User: The target is a lipoprotein, possibly just one domain of it, and the binder is a nanobody. Where do they meet?

Target sequence: MKGKILLLLLLMAGCVNATPPSKLNTCAAWMETYQQFHPDDKDTSILLSDFEGELKRLDLFSVDQIENALDLPMMLTAADNSPQTKKDLMYCRGIAQDFVGVSK

Starting nanobody: QVQLVESGGGLVQAGGSLRLSCAASGFTSSDYTMNWFRRAPGKEREFVAAINPKGDRTFYTDSVQGRFTISRDHAKNTVSLQMNSLRPEDTAVYYCAAMRFEGLKLISYWGQGTRVTVSA

Here is the predicted structure of the unmutated complex.
């Protein structure tokens, strides 16, 4: 079931370059959490603002996805400081590059 | 006043068991994901375990999977961590934390911690 849920989300992305709403909301929640536990990392507050702006621009903000984000194993790395935490941060940075660099 | 109070820490020999408890007061913890974190001497805080508000999903860091069990009791407003097959590397201060989102804002509450020492 877990792998089928991930595959379904990838299929729902439509065209190759579309970022699904769940990924945008998950990364926004992840970075809000990360910022609380890493207050000296000021680059993350800029990145969080970028995700908030994109969610507003596309009208894709989802209270339900944000509120349920802590049910995702990825979310718990935001409060950690491990190699996996760094990988998850770089994942969300990569998603932001899809809309910040293009919208310039 | 919101409080999380951990208890049940102590000294235990390797291979032993210990049960931590976290009592919440001043708020209803049933709307929160409840977490255990730990900080070993000279190390950064790390995630240990979490249980969702409903209580039907649990999450564990790899090093404790299969040895630790998180559970919650909504009627008592508590969360527990059963720690079995303890190892010296489990020595740490263990912190209880309550987390939920209100919109995009993470609301979190933290306890003061309880010390667990696992002797070889």
């Amino acid at each position: 079931m877990k792998g089928k849920i991930l595959l379904l989300l990838l299929l729902m992305a439509g065209c190759v370059n579309a970022t699904p709403p769940s990924k945008l909301n998950t990364c926004a929640a992840w970075m809000e959490t990360y910022q609380q536990f890493h207050p000296d990392d000021k680059d993350t507050s800029i990145l969080l603002s970028d995700f908030e702006g994109e969610l507003k621009r596309l009208d894709l903000f989802s209270v339900d996805q944000i509120e349920n984000a802590l049910d995702l194993p990825m979310m718990l790395t935001a409060a950690d400081n491990s190699p996996q935490t760094k990988k998850d941060l770089m994942y969300c940075r990569g998603i932001a590059q899809d809309f910040v660099g293009v919208s310039k | 006043q919101v409080q999380l109070v951990e208890s049940g820490g102590g000294l235990v020999q390797a291979g032993g068991s210990l049960r931590l408890s976290c009592a919440a007061s001043g708020f209803t913890s049933s709307d929160y994901t409840m977490n255990w974190f730990r900080r070993a001497p000279g190390k950064e805080r790390e995630f240990v375990a979490a249980i969702n508000p409903k209580g039907d999903r649990t999450f564990y860091t790899d090093s404790v999977q299969g040895r630790f069990t998180i559970s919650r009791d909504h009627a008592k407003n508590t969360v527990s961590l059963q720690m079995n097959s303890l190892r010296p590397e489990d020595t740490a201060v263990y912190y209880c934390a309550a987390m939920r989102f209100e919109g995009l804002k993470l609301i979190s509450y933290w306890g003061q911690g309880t010390r667990v020492t696992v002797s070889a």

Advisor: The site is mostly helical. It combines hydrophobic target residues, including F37, I66, L70, M75 and L76, with polar and acidic ones such as E32, Q36 and D71. Numbering runs sequentially along each chain, with no antibody scheme. All structures and binding outcomes here are computational estimates, and none has been measured.

User: What happens in the first round, with N52T, P53G, G55D and R100K?

Advisor: Predicted affinity decreases sharply, so the starting design remains the incumbent, the best so far. Originally, N52 and P53 in CDR2 graze target D71, G55 has no stable contact, and R100 in CDR3 grazes target L70. The variant cannot be placed reliably on the target, which such slight contacts do not explain.

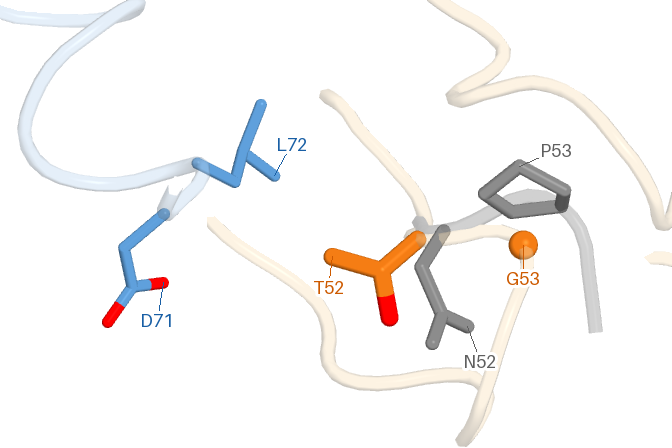
N52T and P53G near target D71 and L72, with old side chains gray, new ones orange and target residues blue. These views use one predicted model apiece and draw its polar contacts as dashes; the text follows the consensus of the predictions, so the two can differ.

User: What about F59N?

Advisor: It is predicted to be harmless but brings no gain, and is not kept. In CDR2, the phenylalanine rests against target D71, P73 and L76. Asparagine retains the L76 contact and hydrogen-bonds to the backbone of D71, which may offset the lost packing.

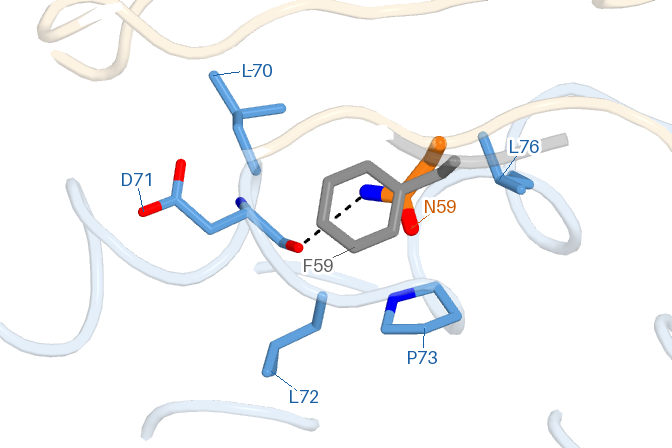
F59N beside target D71, P73 and L76.

User: And R57T, in the same loop?

Advisor: This variant is far less likely to bind, by the model. Binder R57 lies against target D71 and hydrogen-bonds to its backbone. With threonine, no dependable binding arrangement emerges, perhaps because the short side chain cannot reach that backbone and nothing replaces the bond.

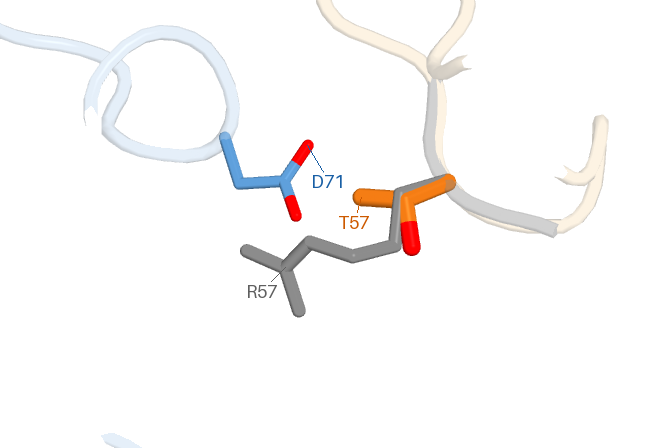
R57T overlaid on the incumbent's pose, beside target D71.

User: How does F101Y fare?

Advisor: It underperforms badly in silico. F101 in CDR3 sits among target A29, E32, I66, L70 and M75, a largely hydrophobic pocket. Tyrosine adds only a hydroxyl, yet the complex becomes uncertain. The pocket probably lacks either room or a hydrogen-bond partner for that group.

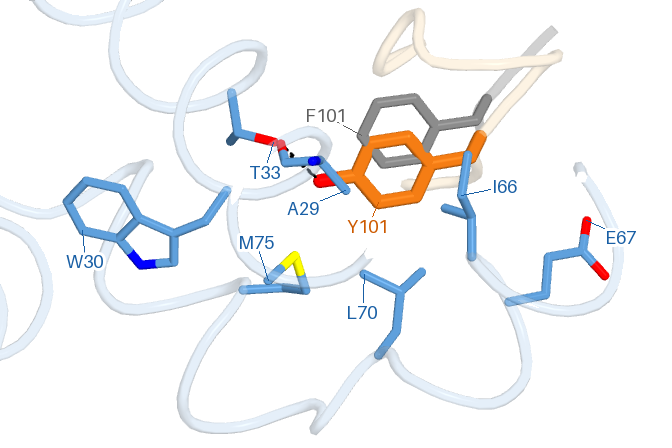
F101Y among target A29, I66, L70 and M75.

User: What do N52S, R100Y, F101L and L106I do together?

Advisor: They come out far behind in the prediction, with no convincing placement. Binder N52 and R100 only brush the target, but F101 occupies the pocket, and L106 touches target T33 while its backbone hydrogen-bonds to target E32 and Q36. Leucine may underfill the pocket, or beta-branched isoleucine may distort that backbone; the round cannot separate them.

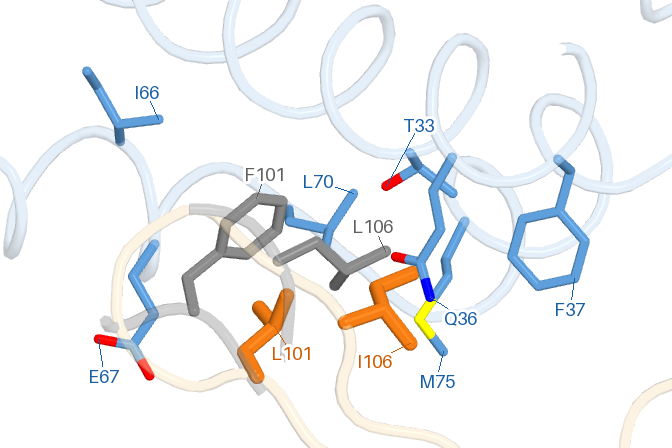
F101L and L106I with target T33, Q36, I66 and L70.

User: Next, A50S, R57K, F59R and L104Y?

Advisor: The set is predicted to be very harmful, leaving the binding position unresolved. In the incumbent, A50 and F59 contact target L76, R57 bonds to target D71, and L104 in CDR3 nestles among target A28, E52, F61 and I66. Added polarity around L76 or crowding by the tyrosine could each contribute.

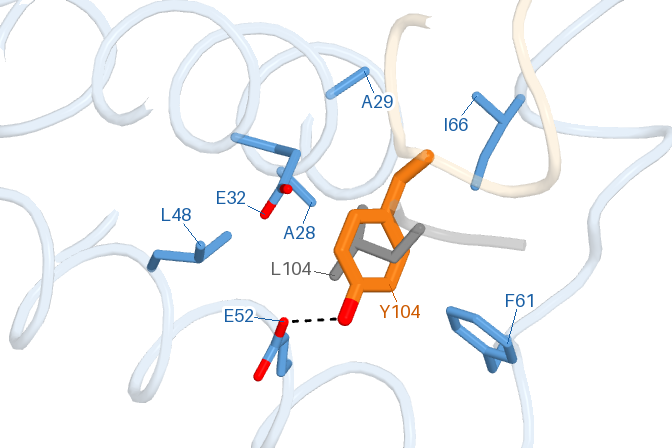
L104Y among target A28, E52, F61 and I66.

User: What comes of N52G, R100K, F101T and L106I?

Advisor: Predicted affinity decreases steeply, and no trustworthy complex forms. Beyond the light contacts of binder positions 52 and 100, this alters both the pocket residue and the residue whose backbone bonds to target E32 and Q36. Small, polar threonine seems a poor replacement for the phenyl ring, though its effect is not isolated.

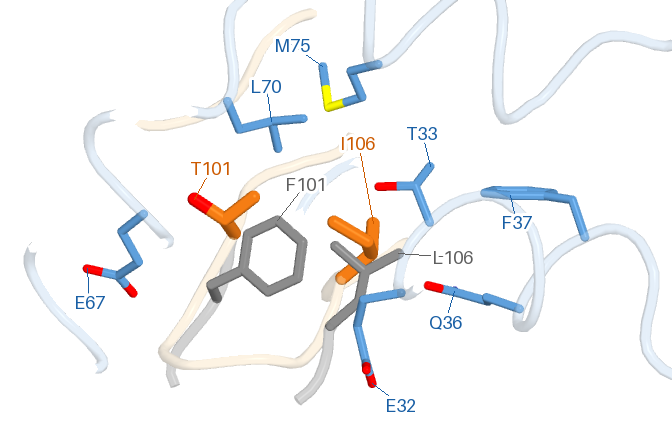
F101T and L106I near target E32, Q36, L70 and M75.

User: And D56G, F101W, I107L and S108I?

Advisor: By the model, this design is much less likely to bind, and its placement is uncertain. Binder D56 and I107 have no lasting target contact, whereas S108 hydrogen-bonds to target Q36. Isoleucine lacks serine's hydroxyl, and tryptophan may be too large for the pocket holding F101. Either could matter.

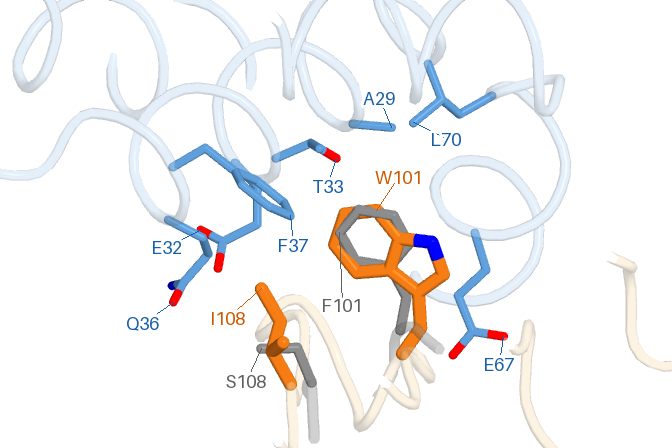
F101W and S108I near target A29, E32, Q36 and L70.

User: What does R100M do alone?

Advisor: It comes out behind in the prediction. Arginine and methionine both merely skim target L70, so the contacts do not explain the drop.

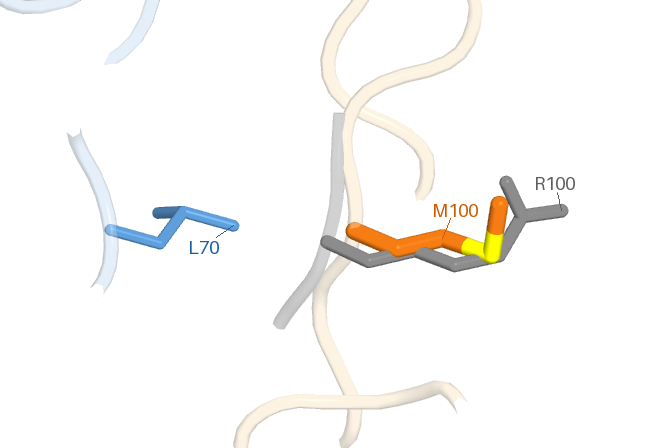
R100M beside target L70.

User: How about T33V, G103D, L106F and S108F?

Advisor: They underperform severely in silico, with no settled pose. Binder T33 in CDR1 contacts target L70, G103 lightly touches target F61 and I66, and L106 and S108 both bond to target Q36. Two new rings could crowd that helix, and aspartate brings charge toward hydrophobic residues, but no single substitution can be blamed.

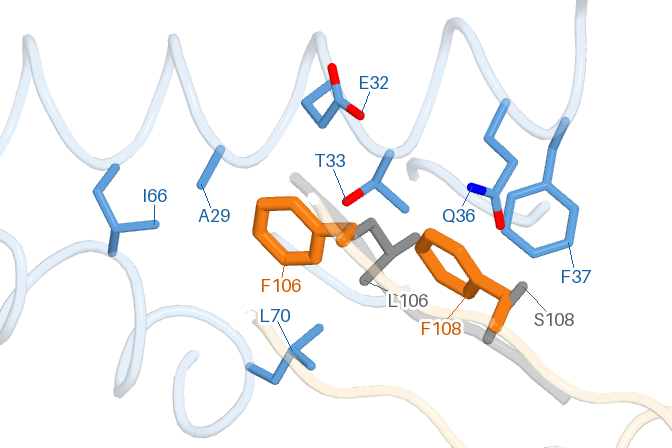
L106F and S108F overlaid on the incumbent's pose, near target E32, T33, Q36 and F37.

User: What follows from R57T, R100D, L104D and L106S?

Advisor: Predicted affinity decreases greatly, and the nanobody finds no reliable position. R57T is already damaging alone in the prediction. Here two leucines that lie against the target also disappear, and removing two arginines while adding two aspartates plausibly causes repulsion from target E32, E52 and D71.

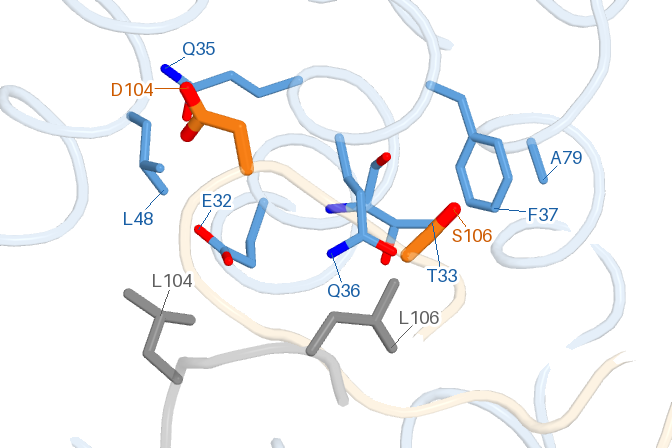
L106S and L104D overlaid on the incumbent's pose, with target E32, T33, Q36 and L48.

User: And G103N by itself?

Advisor: It is predicted to be strongly harmful. The glycine makes only glancing contact with target F61 and I66, yet asparagine leaves the complex ill-defined. CDR3 may need a backbone shape here that favors glycine, or there may be no space for a side chain.

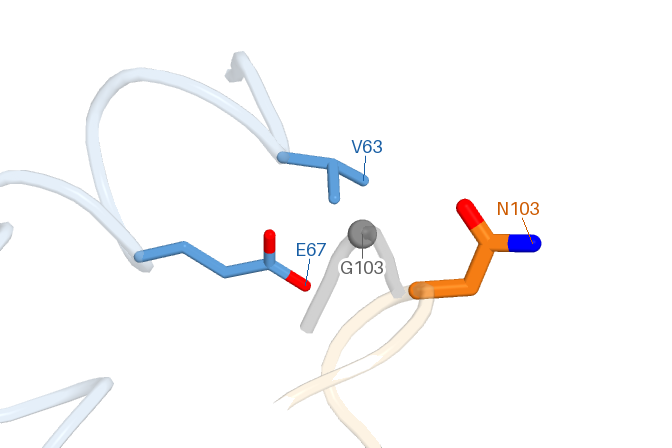
G103N near target V63 and E67.

User: What is the result for S108Y?

Advisor: It falls far behind in the prediction, without a credible bound arrangement. Serine hydrogen-bonds to target Q36. Tyrosine also has a hydroxyl, but holds it beyond a bulky ring, probably too far out to make the same bond.

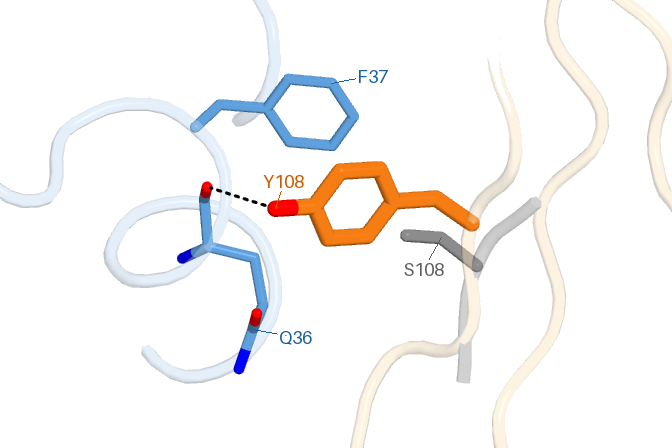
S108Y beside target Q36 and F37.

User: What about D31T, R57T, F59N and S108T?

Advisor: This combination outperforms the starting design in silico and becomes the incumbent, with all four substitutions carried forward. Binder T57 still touches target D71 but loses the bond to its backbone. N59 now makes that bond while contacting target P73 and L76. T108 preserves the bond to target Q36, T31 in CDR1 has no stable contact, like the aspartate before it, and L104 loses its contact with target F61.

N59 may be covering for the missing arginine, which would explain why R57T is tolerated here but not alone. The gain itself belongs to the whole set.

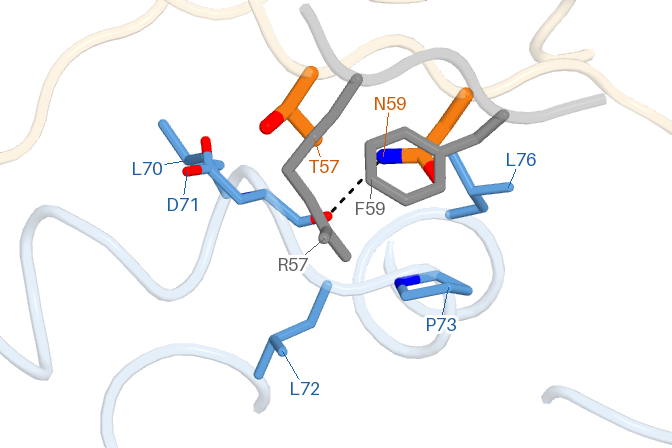
F59N and R57T beside target D71, P73 and L76.

User: How does R100Y do on that background?

Advisor: Predicted affinity increases, and Y100 joins the incumbent. Like arginine, tyrosine only grazes target L70, and the changes appear elsewhere. Binder T31 gains contact with target E67, binder T33 with target L76, and framework F47 with target A79. Meanwhile, F47 loses its contact with target L76 and a backbone hydrogen bond to target D80, and binder T57 leaves target D71.

The ring may subtly alter how the nanobody sits. Removing the charge seems insufficient, since methionine fares worse than arginine, albeit on the starting background. R100Y also belongs to the losing set in round five, so a group's outcome need not apply to each member.

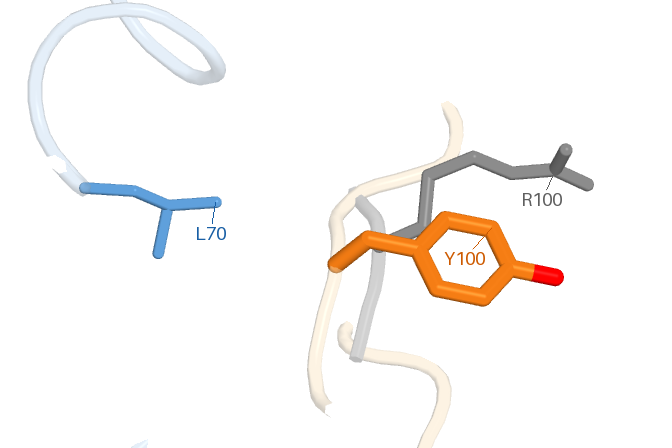
R100Y beside target L70.

User: What does T33I in the binder do?

Advisor: Predicted affinity is about unchanged, so threonine stays. It already contacts target L70 and L76. Isoleucine keeps both and adds target M75, while binder M99 gains contact with target T33. The hydrophobic patch appears to accept the larger side chain, but extra contacts bring no clear benefit.

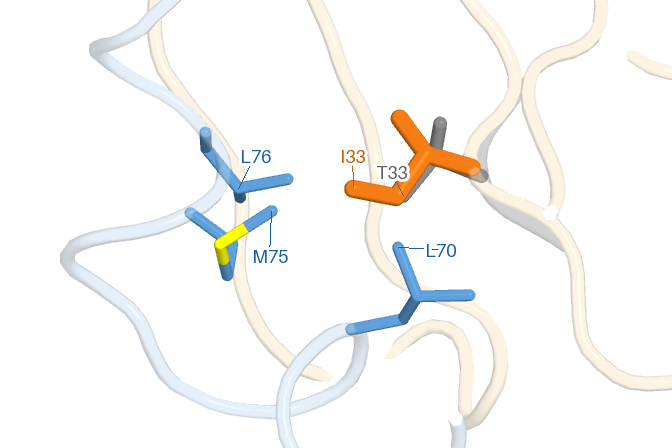
Binder T33I with target L70, M75 and L76.

User: And M99L?

Advisor: It comes out level in the prediction, and the incumbent keeps M99. Both side chains at this CDR3 position lean on target F37, suggesting that either hydrophobic residue serves against that ring.

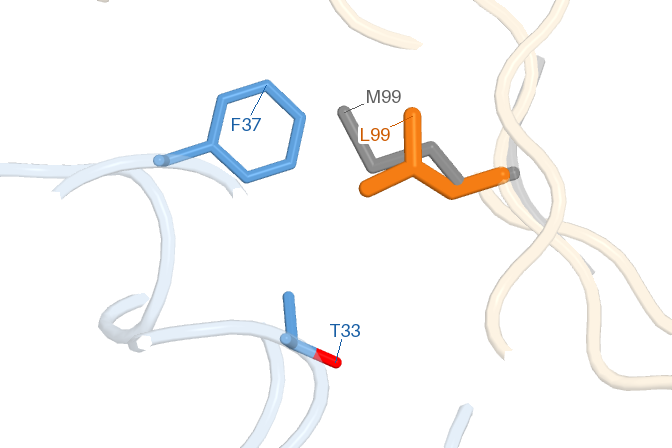
M99L near target T33 and F37.

User: Which design is best overall?

Advisor: The one carrying D31T, R57T, F59N, R100Y and S108T. By the model, it is far more likely to bind than the start, and its interface is predicted with confidence.

Final nanobody: QVQLVESGGGLVQAGGSLRLSCAASGFTSSTYTMNWFRRAPGKEREFVAAINPKGDTTNYTDSVQGRFTISRDHAKNTVSLQMNSLRPEDTAVYYCAAMYFEGLKLITYWGQGTRVTVSA

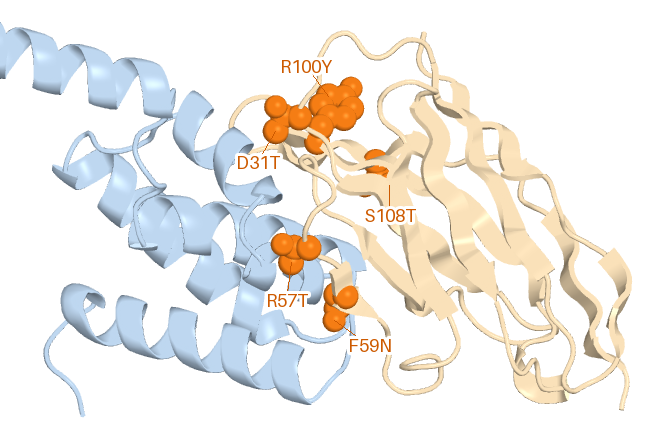
The whole final complex, with the target pale blue, the binder pale orange and side chains that differ from the start as orange spheres.

User: What does this target want from a binder?

Advisor: The predictions favor a closely fitting, hydrophobic CDR3. Phenylalanine at 101 fills the pocket lined by target A29, I66, L70 and M75, and leucine at 104 lies against target A28, F61 and I66. The backbone of L106 bonds to target E32 and Q36, and a small hydroxyl residue at 108, serine or threonine, also bonds to Q36. The case for the two leucines rests mainly on contacts, since neither is changed alone. Glycine at 103 and tyrosine at 100 are favored despite little direct contact.

In CDR2, the predictions favor polar residues that hydrogen-bond around target D71, though the partners can shift. In the final model, binder N52 bonds to the D71 backbone and K54 makes a backbone hydrogen bond with D71. N59 now bonds to target D80 and the backbone of target L76, and T57 rests on target P73 and L76. Framework F37 and W110 cover target F37 alongside methionine or leucine at 99, while binder position 33 accepts threonine or isoleucine.

The clearest things to avoid, by the model, are tyrosine at 101 or 108, asparagine at 103, methionine at 100, and shortening R57 without another partner for the target's D71 backbone. Other replacements of F101 and added acidic residues in CDR3 also look unfavorable, though that evidence comes only from grouped substitutions.